Exploring a minibinder against an anti-sigma 70 factor

The target is the anti-RNA polymerase sigma 70 factor from unclassified Gammaproteobacteria.

Target sequence: MLKQTESKTQHWGKVDQLIEGWLKERQDLIILYCAVDGLKEFAPNDTPISVKLQAFSQLLIDYVSAGHFEIYDELTQEAEEFKDDYSGLVNTILPRIQESTELALDFNDKYANLELCIESLHQVATDLSLLGEKMVDRFELEDQMIDVLHTRHREMVA

Starting binder sequence: MSAAEAKAAFERYFRALKELIRVFERAQRATGGRLSPEDRQRFFDRYVDARSNMIRLQDAYRRLLR

A model of the two together, with the target as the first chain:
């Protein structure tokens, strides 16, 4: 039987490509964060900062939603397929990720459009600093999940 | 479809996506991270619908502004 269900190697490779694309989006998010962060002290009423802030806040929601609805779900399905006991890890990590998700949503509510962005610019330095701290924590947790639930399987499918 | 209509439709889907994230977060807390396979599929289907429409409308908006 040559036509059959996907092998573990093929499935692992597809998940790996999905993760690579998502981590590229994370890189773009970090680059845009740094661009916005660099502008907050020099041009509070500058149109360029508000445009970049809107783009950043949209990419932030895109990244967060892909995490919740594509990546984390795929990682837990892979863990089940490889018969990992992942419940302790996920139960520890998910509440901490949820904190940064709530912050990301609140950030987007403030900076998603020009009028709101202008009204909130006096707060932007504080909001960016807190968001940056929480997103670094989130990225570390996500990297932990990827390592334990996906990357370590590489030797098992080789 | 006008550029204004495409932008408004995009914003409606984006708002729906943010609400979906909030509903999902509540469901995760209520189940301790153990959503049923049926609920996981429902969230995924709604996410794909919102995301695919947002991409389509963003592309349409850009073309209408050229």
């Amino acid at each position: 039987m040559l036509k059959q269900t996907e092998s573990k190697t093929q499935h692992w490779g597809k998940v790996d490509q999905l993760i690579e694309g998502w981590l590229k989006e994370r890189q773009d998010l970090i680059i845009l964060y740094c661009a916005v962060d660099g502008l907050k002290e020099f041009a509070p009423n500058d149109t360029p900062i508000s445009v970049k802030l809107q783009a950043f806040s949209q990419l932030l929601i895109d990244y967060v939603s892909a995490g919740h609805f594509e990546i984390y779900d795929e990682l837990t399905q892979e863990a089940e397929e490889f018969k990992d006991d992942y419940s302790g890890l996920v139960n520890t990590i998910l509440p901490r990720i949820q904190e940064s998700t709530e912050l990301a949503l609140d950030f987007n509510d403030k900076y998603a459009n020009l009028e709101l962005c202008i009204e909130s610019l006096h707060q932007v330095a504080t909001d960016l600093s807190l968001l940056g701290e929480k997103m670094v924590d989130r990225f570390e947790l996500e990297d932990q999940m990827i390592d334990v639930l996906h990357t370590r399987h590489r030797e098992m499918v080789a | 479809m006008s550029a204004a209509e495409a932008k408004a439709a995009f914003e409606r889907y984006f708002r729906a996506l943010k609400e979906l994230i909030r509903v999902f977060e509540r469901a995760q807390r209520a189940t301790g991270g153990r959503l049923s396979p049926e609920d996981r599929q429902r969230f995924f289907d709604r996410y794909v619908d919102a995301r695919s429409n947002m991409i389509r409308l963003q592309d349409a908006y850009r073309r209408l502004l050229r």

None of these binders has been made or assayed, so every structure and outcome is a computed prediction.

What happens when the starting binder, our first incumbent, receives Arg22Glu, Phe24His and Glu25Gln in its first helix?

Prediction: The mutant is expected to reduce affinity sharply. In the incumbent, Arg22 forms a salt bridge with target Asp109, Phe24 rests against target His68 and Phe69, and Glu25 hydrogen-bonds to target His68 and Gln98. The mutant cannot be placed reliably. Repulsion between Glu22 and target Asp109 is plausible, but no replacement is isolated.

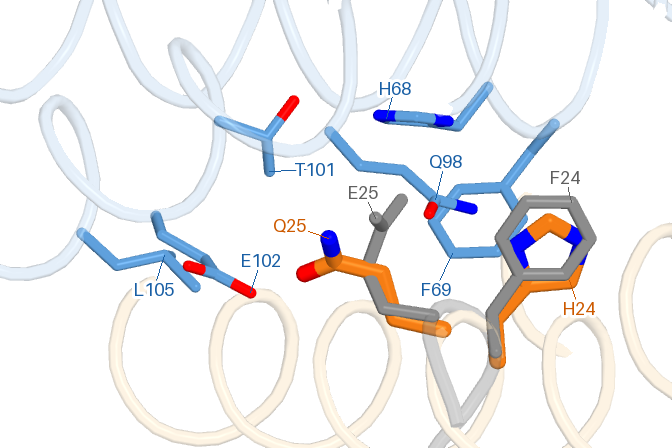
Glu25Gln and Phe24His near target His68, Phe69 and Gln98, with old side chains gray, new ones orange and target residues blue. These views use one predicted model apiece and draw its polar contacts as dashes; the description keeps to bonds found in a majority of the models.

How does the binder fare with Lys7Glu and Phe14Leu in the first helix and Tyr47Trp in the second?

Prediction: This combination is predicted to be very damaging. Lys7 has no steady partner, but Phe14 lies against target Gln58, Ile61 and Asn108, while Tyr47 covers target Ser65 and Phe69 and hydrogen-bonds to Glu70. With no dependable model of the mutant complex, the cause stays open.

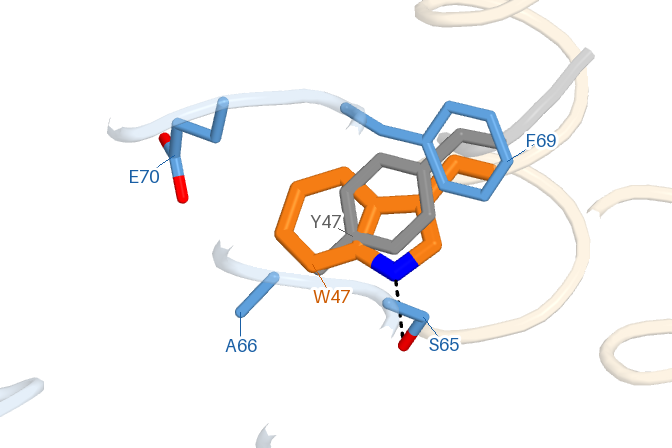
Tyr47Trp beside target Ser65, Ala66, Phe69 and Glu70.

What follows from Ile21Val, Arg51Ser and Gln58Phe in the binder?

Prediction: A large loss of affinity is expected. Ile21, on the first helix, fits among target Ser65, Phe69 and Leu105, whereas the second helix's Arg51 and Gln58 only graze the target. Valine might leave a gap, though the mutant's position is too uncertain to tell.

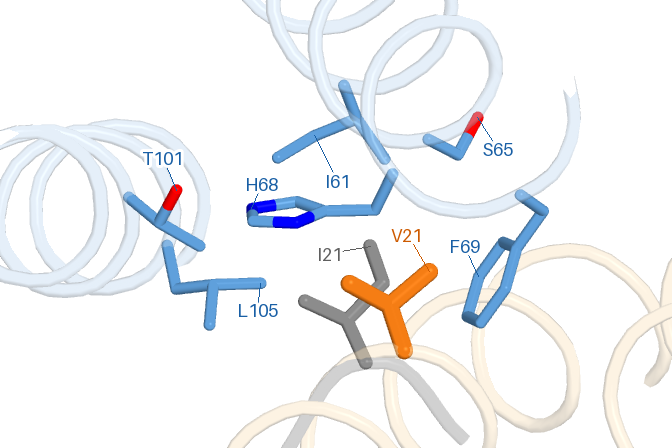
Ile21Val, overlaid on the incumbent's pose, among target Ser65, Phe69 and Leu105.

What do Leu20Ile, Arg29Asn and Phe43Ser do together?

Prediction: They are expected to reduce affinity greatly. Ile20 still meets target Phe69, but Ser43 hardly reaches that ring, which Phe43 covered, and binder Ile21 loses it while Phe44 moves in. Asn29 gives up the salt bridge to target Glu102. Both the thinner packing and the missing charge may matter.

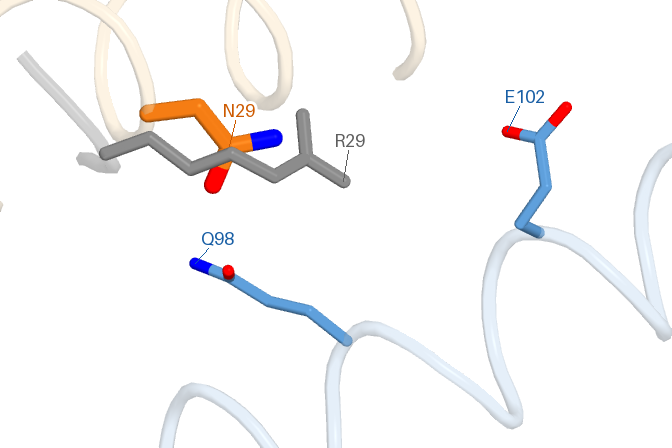
Arg29Asn with target Gln98 and Glu102.

Does Pro37Arg, early in the second helix, make a difference?

Prediction: It is predicted to be damaging. Proline makes no lasting target contact and arginine merely brushes target Gln77, so the contacts do not explain the result.

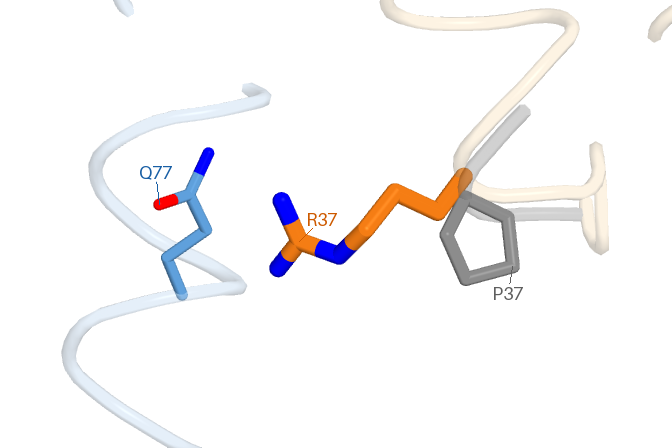
Pro37Arg near target Gln77.

What about Leu17Val alone, in the first helix?

Prediction: Modelled affinity falls steeply. Leucine presses on target Ser65, which valine scarcely reaches. Binder Tyr47 also loses its hydrogen bond to target Glu70, although Phe44 gains contact there. The site seems to need more reach than valine has, and valine is also less suited to helices.

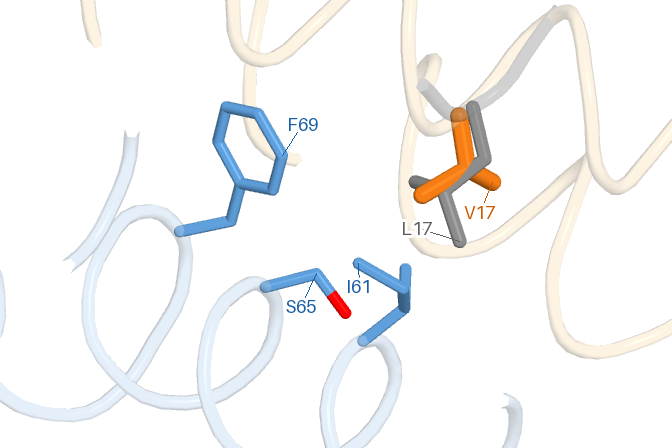
Leu17Val facing target Ile61, Ser65 and Phe69.

How does the interface respond to Ile21Glu?

Prediction: The replacement is predicted to be severely damaging. No trustworthy bound arrangement emerges. Isoleucine sits against target Ser65, Phe69 and Leu105, and burying a charge in this largely nonpolar spot would probably cost hydration without offering a partner.

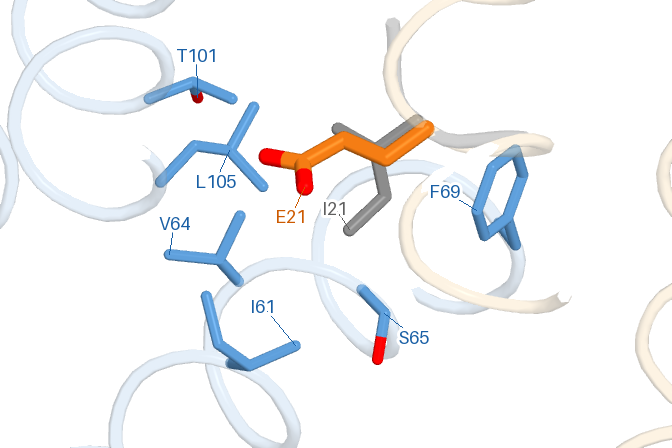
Ile21Glu, overlaid on the incumbent's pose, with target Ser65, Phe69 and Leu105.

What comes of Gln28Ile, late in the first helix?

Prediction: It is expected to reduce affinity substantially. Glutamine skims target Leu94 and Gln98, while isoleucine settles against Leu94, and binder Arg51 gains a salt bridge to target Asp62. These apparent gains leave the loss unexplained, a reminder that added contacts need not improve a design.

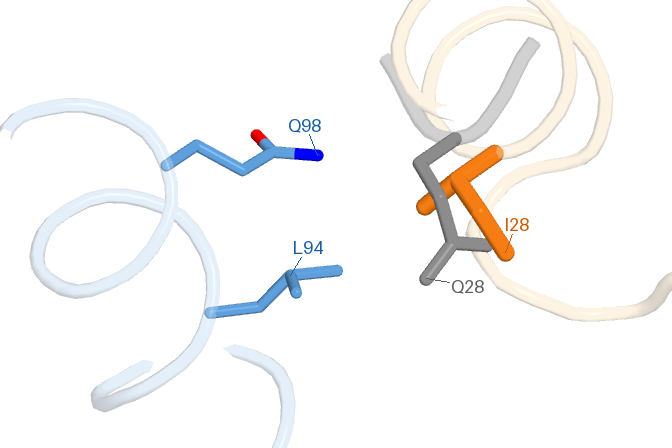
Gln28Ile beside target Leu94 and Gln98.

Where does Arg51His, in the second helix, leave the binder?

Prediction: Affinity is expected to drop. A glancing contact with target Glu70 gives way to an equally faint one with target Asp62. Histidine is mostly neutral, so it may forfeit a loose attraction to these acids.

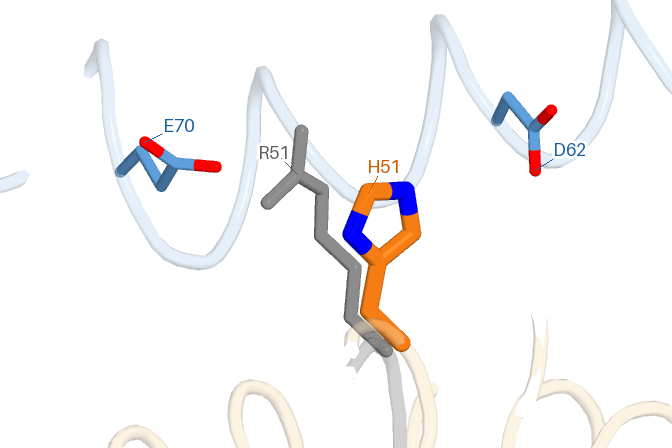
Arg51His with target Asp62 and Glu70.

What if Ile21Ala, Phe44Leu and Tyr47Arg arrive together?

Prediction: The trio is predicted to be highly damaging. Ile21 and Tyr47 both lean on target Ser65 and Phe69, with Phe44 at the fringe. Shrinking one side chain and removing two rings could strip this patch of cover, but the new contacts cannot be assigned with confidence.

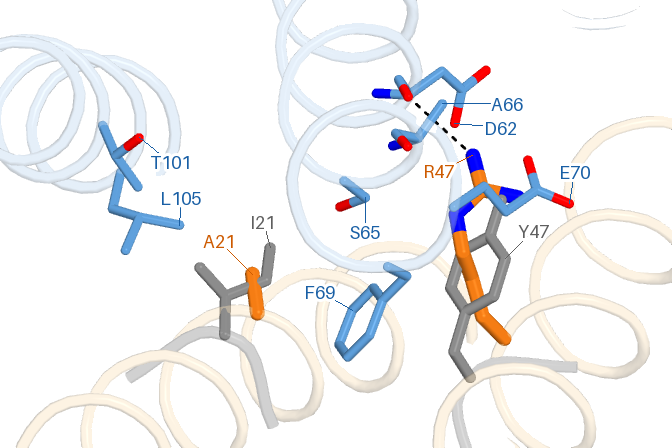
Tyr47Arg and Ile21Ala around target Ser65, Phe69, Glu70 and Leu105.

How do Phe14Tyr, Glu25Arg and Met54Leu compare with the incumbent?

Prediction: Much weaker binding is expected. Phe14 normally contacts target Gln58, Ile61 and Asn108, Glu25 bonds to target His68 and Gln98, and Met54 just reaches target Asp62 from the second helix. The mutant has no convincing placement, and the blame cannot be divided.

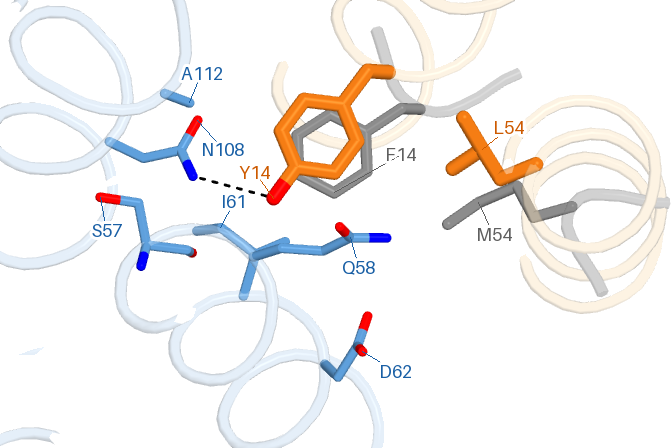
Phe14Tyr and Met54Leu near target Gln58, Ile61, Asp62 and Asn108.

What is the effect of Leu17Asn, Tyr47Ile and Gln58Ile in the binder?

Prediction: These are expected to reduce affinity markedly. The binder's Gln58 is peripheral, but Leu17 and Tyr47 both bear on target Ser65. A polar residue at 17 and a smaller one at 47 may undo that packing, although the resulting complex is uncertain.

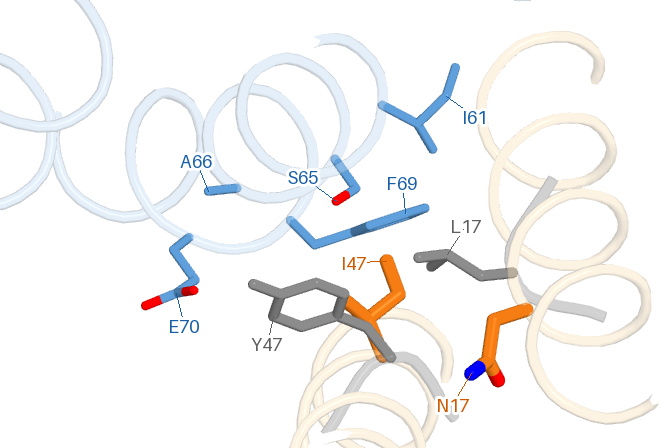
Tyr47Ile and Leu17Asn, overlaid on the incumbent's pose, with target Ile61, Ser65 and Phe69.

What happens with Leu17Phe and Glu25Pro in the first helix?

Prediction: The pair is predicted to be damaging. Phe17 keeps target Ser65 and adds Ile61, while Pro25 touches target His68 and Gln98 without the former hydrogen bonds. Binder Arg22 and Arg26 gain salt bridges to target Glu102, but Phe10 and Phe14 leave target Gln58, and Ile21 leaves target Phe69. The larger ring or a proline kink may shift the helix.

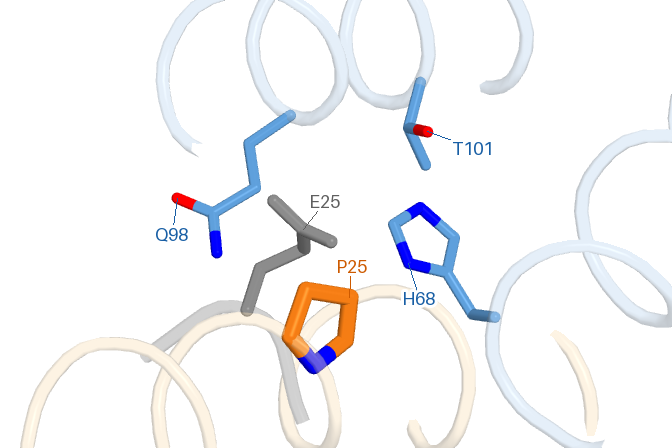
Glu25Pro beside target His68, Gln98 and Thr101.

How do Arg22Leu, Arg40Ser and Arg51Asp play out?

Prediction: Computed affinity is far lower. The replacements remove the arginines that pair with target Asp109 and Asp73 and put an acid near target Glu70. No reliable complex is found, plausibly because so much positive charge is withdrawn from an acidic surface.

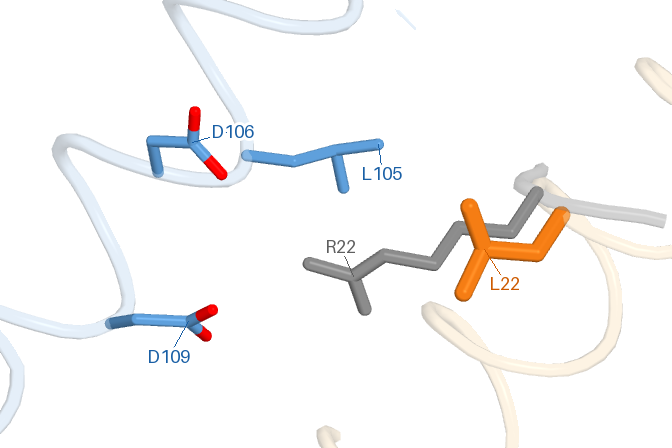
Arg22Leu, overlaid on the incumbent's pose, near target Leu105, Asp106 and Asp109.

What does Gly33Leu do in the loop between the helices?

Prediction: It is expected to enhance affinity, and the mutant becomes the incumbent. Glycine only skirts target Leu94, whereas leucine lies against Asn91, Leu94 and Pro95. This lone replacement probably helps by burying nonpolar surface at the edge of the interface.

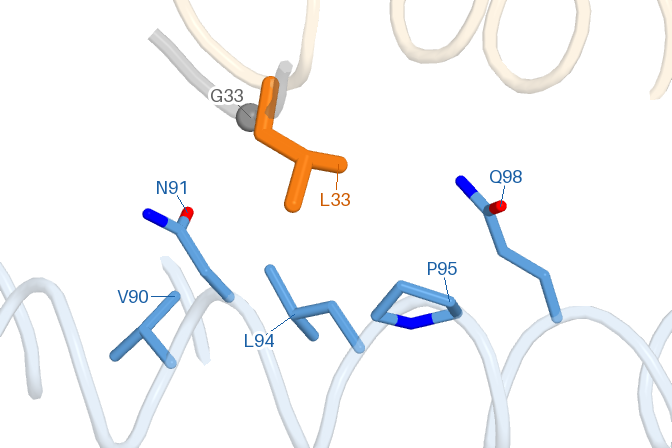
Gly33Leu with target Asn91, Leu94 and Pro95.

With Leu33 in place, what do Arg12Glu and Glu25Leu bring?

Prediction: The pair is predicted to be advantageous, and both are carried forward. Position 12, on the first helix, has no steady target contact before or after. Glu25 hydrogen-bonds to target His68 and Gln98 but sits near the like charge of Glu102, while Leu25 nestles against target Gln98, Thr101 and Glu102. Relief of repulsion may outweigh the lost bonds, though Glu12 could also contribute.

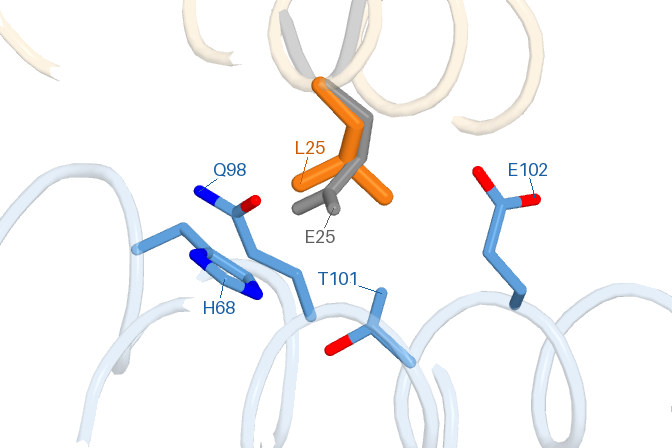
Glu25Leu among target His68, Gln98, Thr101 and Glu102.

How does this incumbent take Phe14Leu, Gln28Glu and Tyr47Trp?

Prediction: Together they are expected to enhance affinity, and all three are kept. Of the old ring's target partners, Leu14 retains only Ile61. Glu28 turns a faint contact with target Gln98 into a hydrogen bond. Trp47 spreads over target Ser65, Ala66, Phe69 and Glu70, hydrogen-bonding to Ser65 instead of Glu70. Elsewhere, Leu17 shifts from target Ser65 to Ile61, Leu33 leaves target Pro95, Arg51 gains a salt bridge to target Asp62, and Arg40 loses its bridge to target Asp73.

Phe14Leu and Tyr47Trp also appear in the second mutant, which fares poorly. The difference could lie in Lys7Glu there, Gln28Glu here, or the replacements adopted in between.

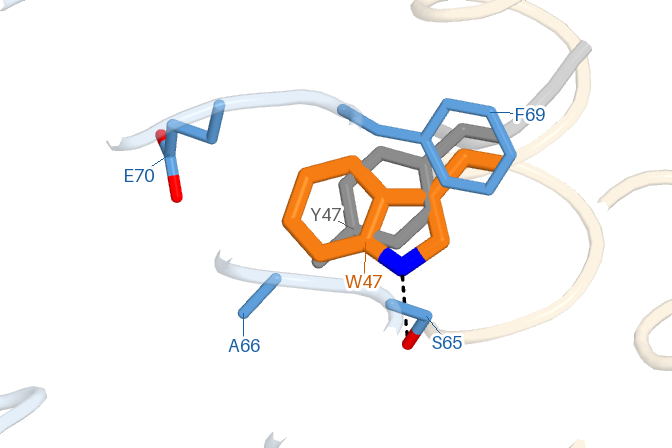
Tyr47Trp against target Ser65, Ala66, Phe69 and Glu70.

What results from adding Leu14Tyr and Phe24Asn?

Prediction: This mutant is predicted to be strongly damaging. Tyr14 keeps target Ile61, adds Gln58 and hydrogen-bonds to Asn108, but binder Phe10 loses target Gln58. Asn24 holds target Phe69 and gives up His68, which binder Leu25 and Glu28 now contact. Losing the Phe24 ring may be costly, yet tyrosine at 14 also features in an earlier setback, and neither is tested alone.

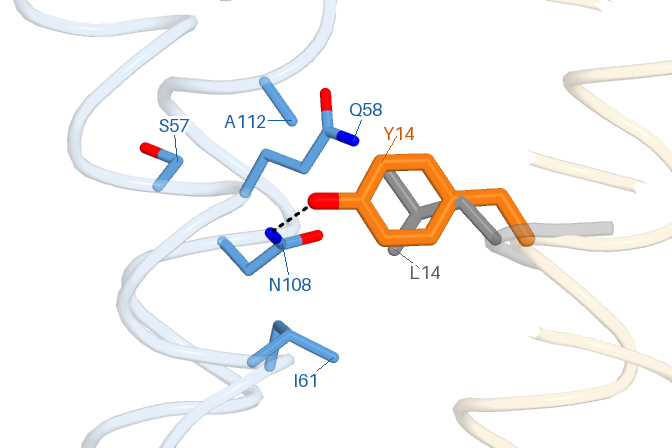
Leu14Tyr near target Gln58, Ile61 and Asn108.

The best design overall is the seventeenth mutant, carrying Arg12Glu, Phe14Leu, Glu25Leu, Gln28Glu, Gly33Leu and Tyr47Trp. Its interface is modelled with confidence, and it is predicted to bind far better than the starting binder.

Final sequence: MSAAEAKAAFEEYLRALKELIRVFLRAERATGLRLSPEDRQRFFDRWVDARSNMIRLQDAYRRLLR

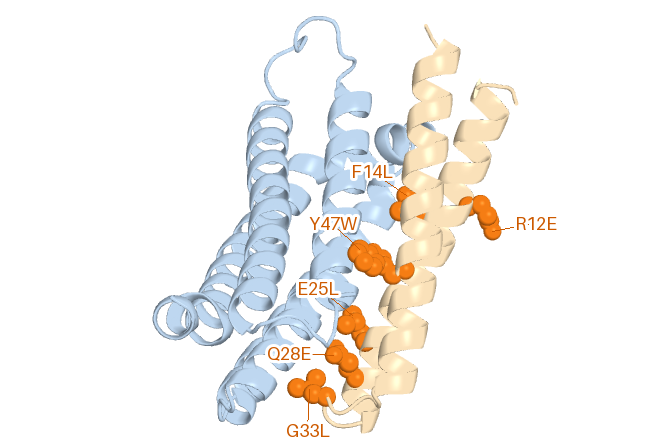
The final complex, with the target pale blue, the binder pale orange and side chains that differ from the start as orange spheres.

The predictions favor a binder that surrounds target Phe69 and nearby Ser65 with nonpolar side chains: Leu20, Ile21, Phe24, Phe43 and a large aromatic at 47 that can donate a hydrogen bond. Leucines at 14 and 17 extend this core to target Ile61, and leucine at 33, the only gain traced to a single replacement, reaches target Leu94. Leucine at 25 and glutamate at 28 suit the region around target Gln98, at least in the combinations tried.

Around this core, the predictions favor positive charge facing the target's acids: Lys18 and Arg22 toward Asp109, Arg29 toward Glu102, and Arg51 toward Asp62. They disfavor an acid at 21, valine at 17, isoleucine at 28, arginine at 37 and histidine at 51, as well as combinations that remove the interface arginines or put smaller or more polar residues in place of the rings at 24, 43 and 47.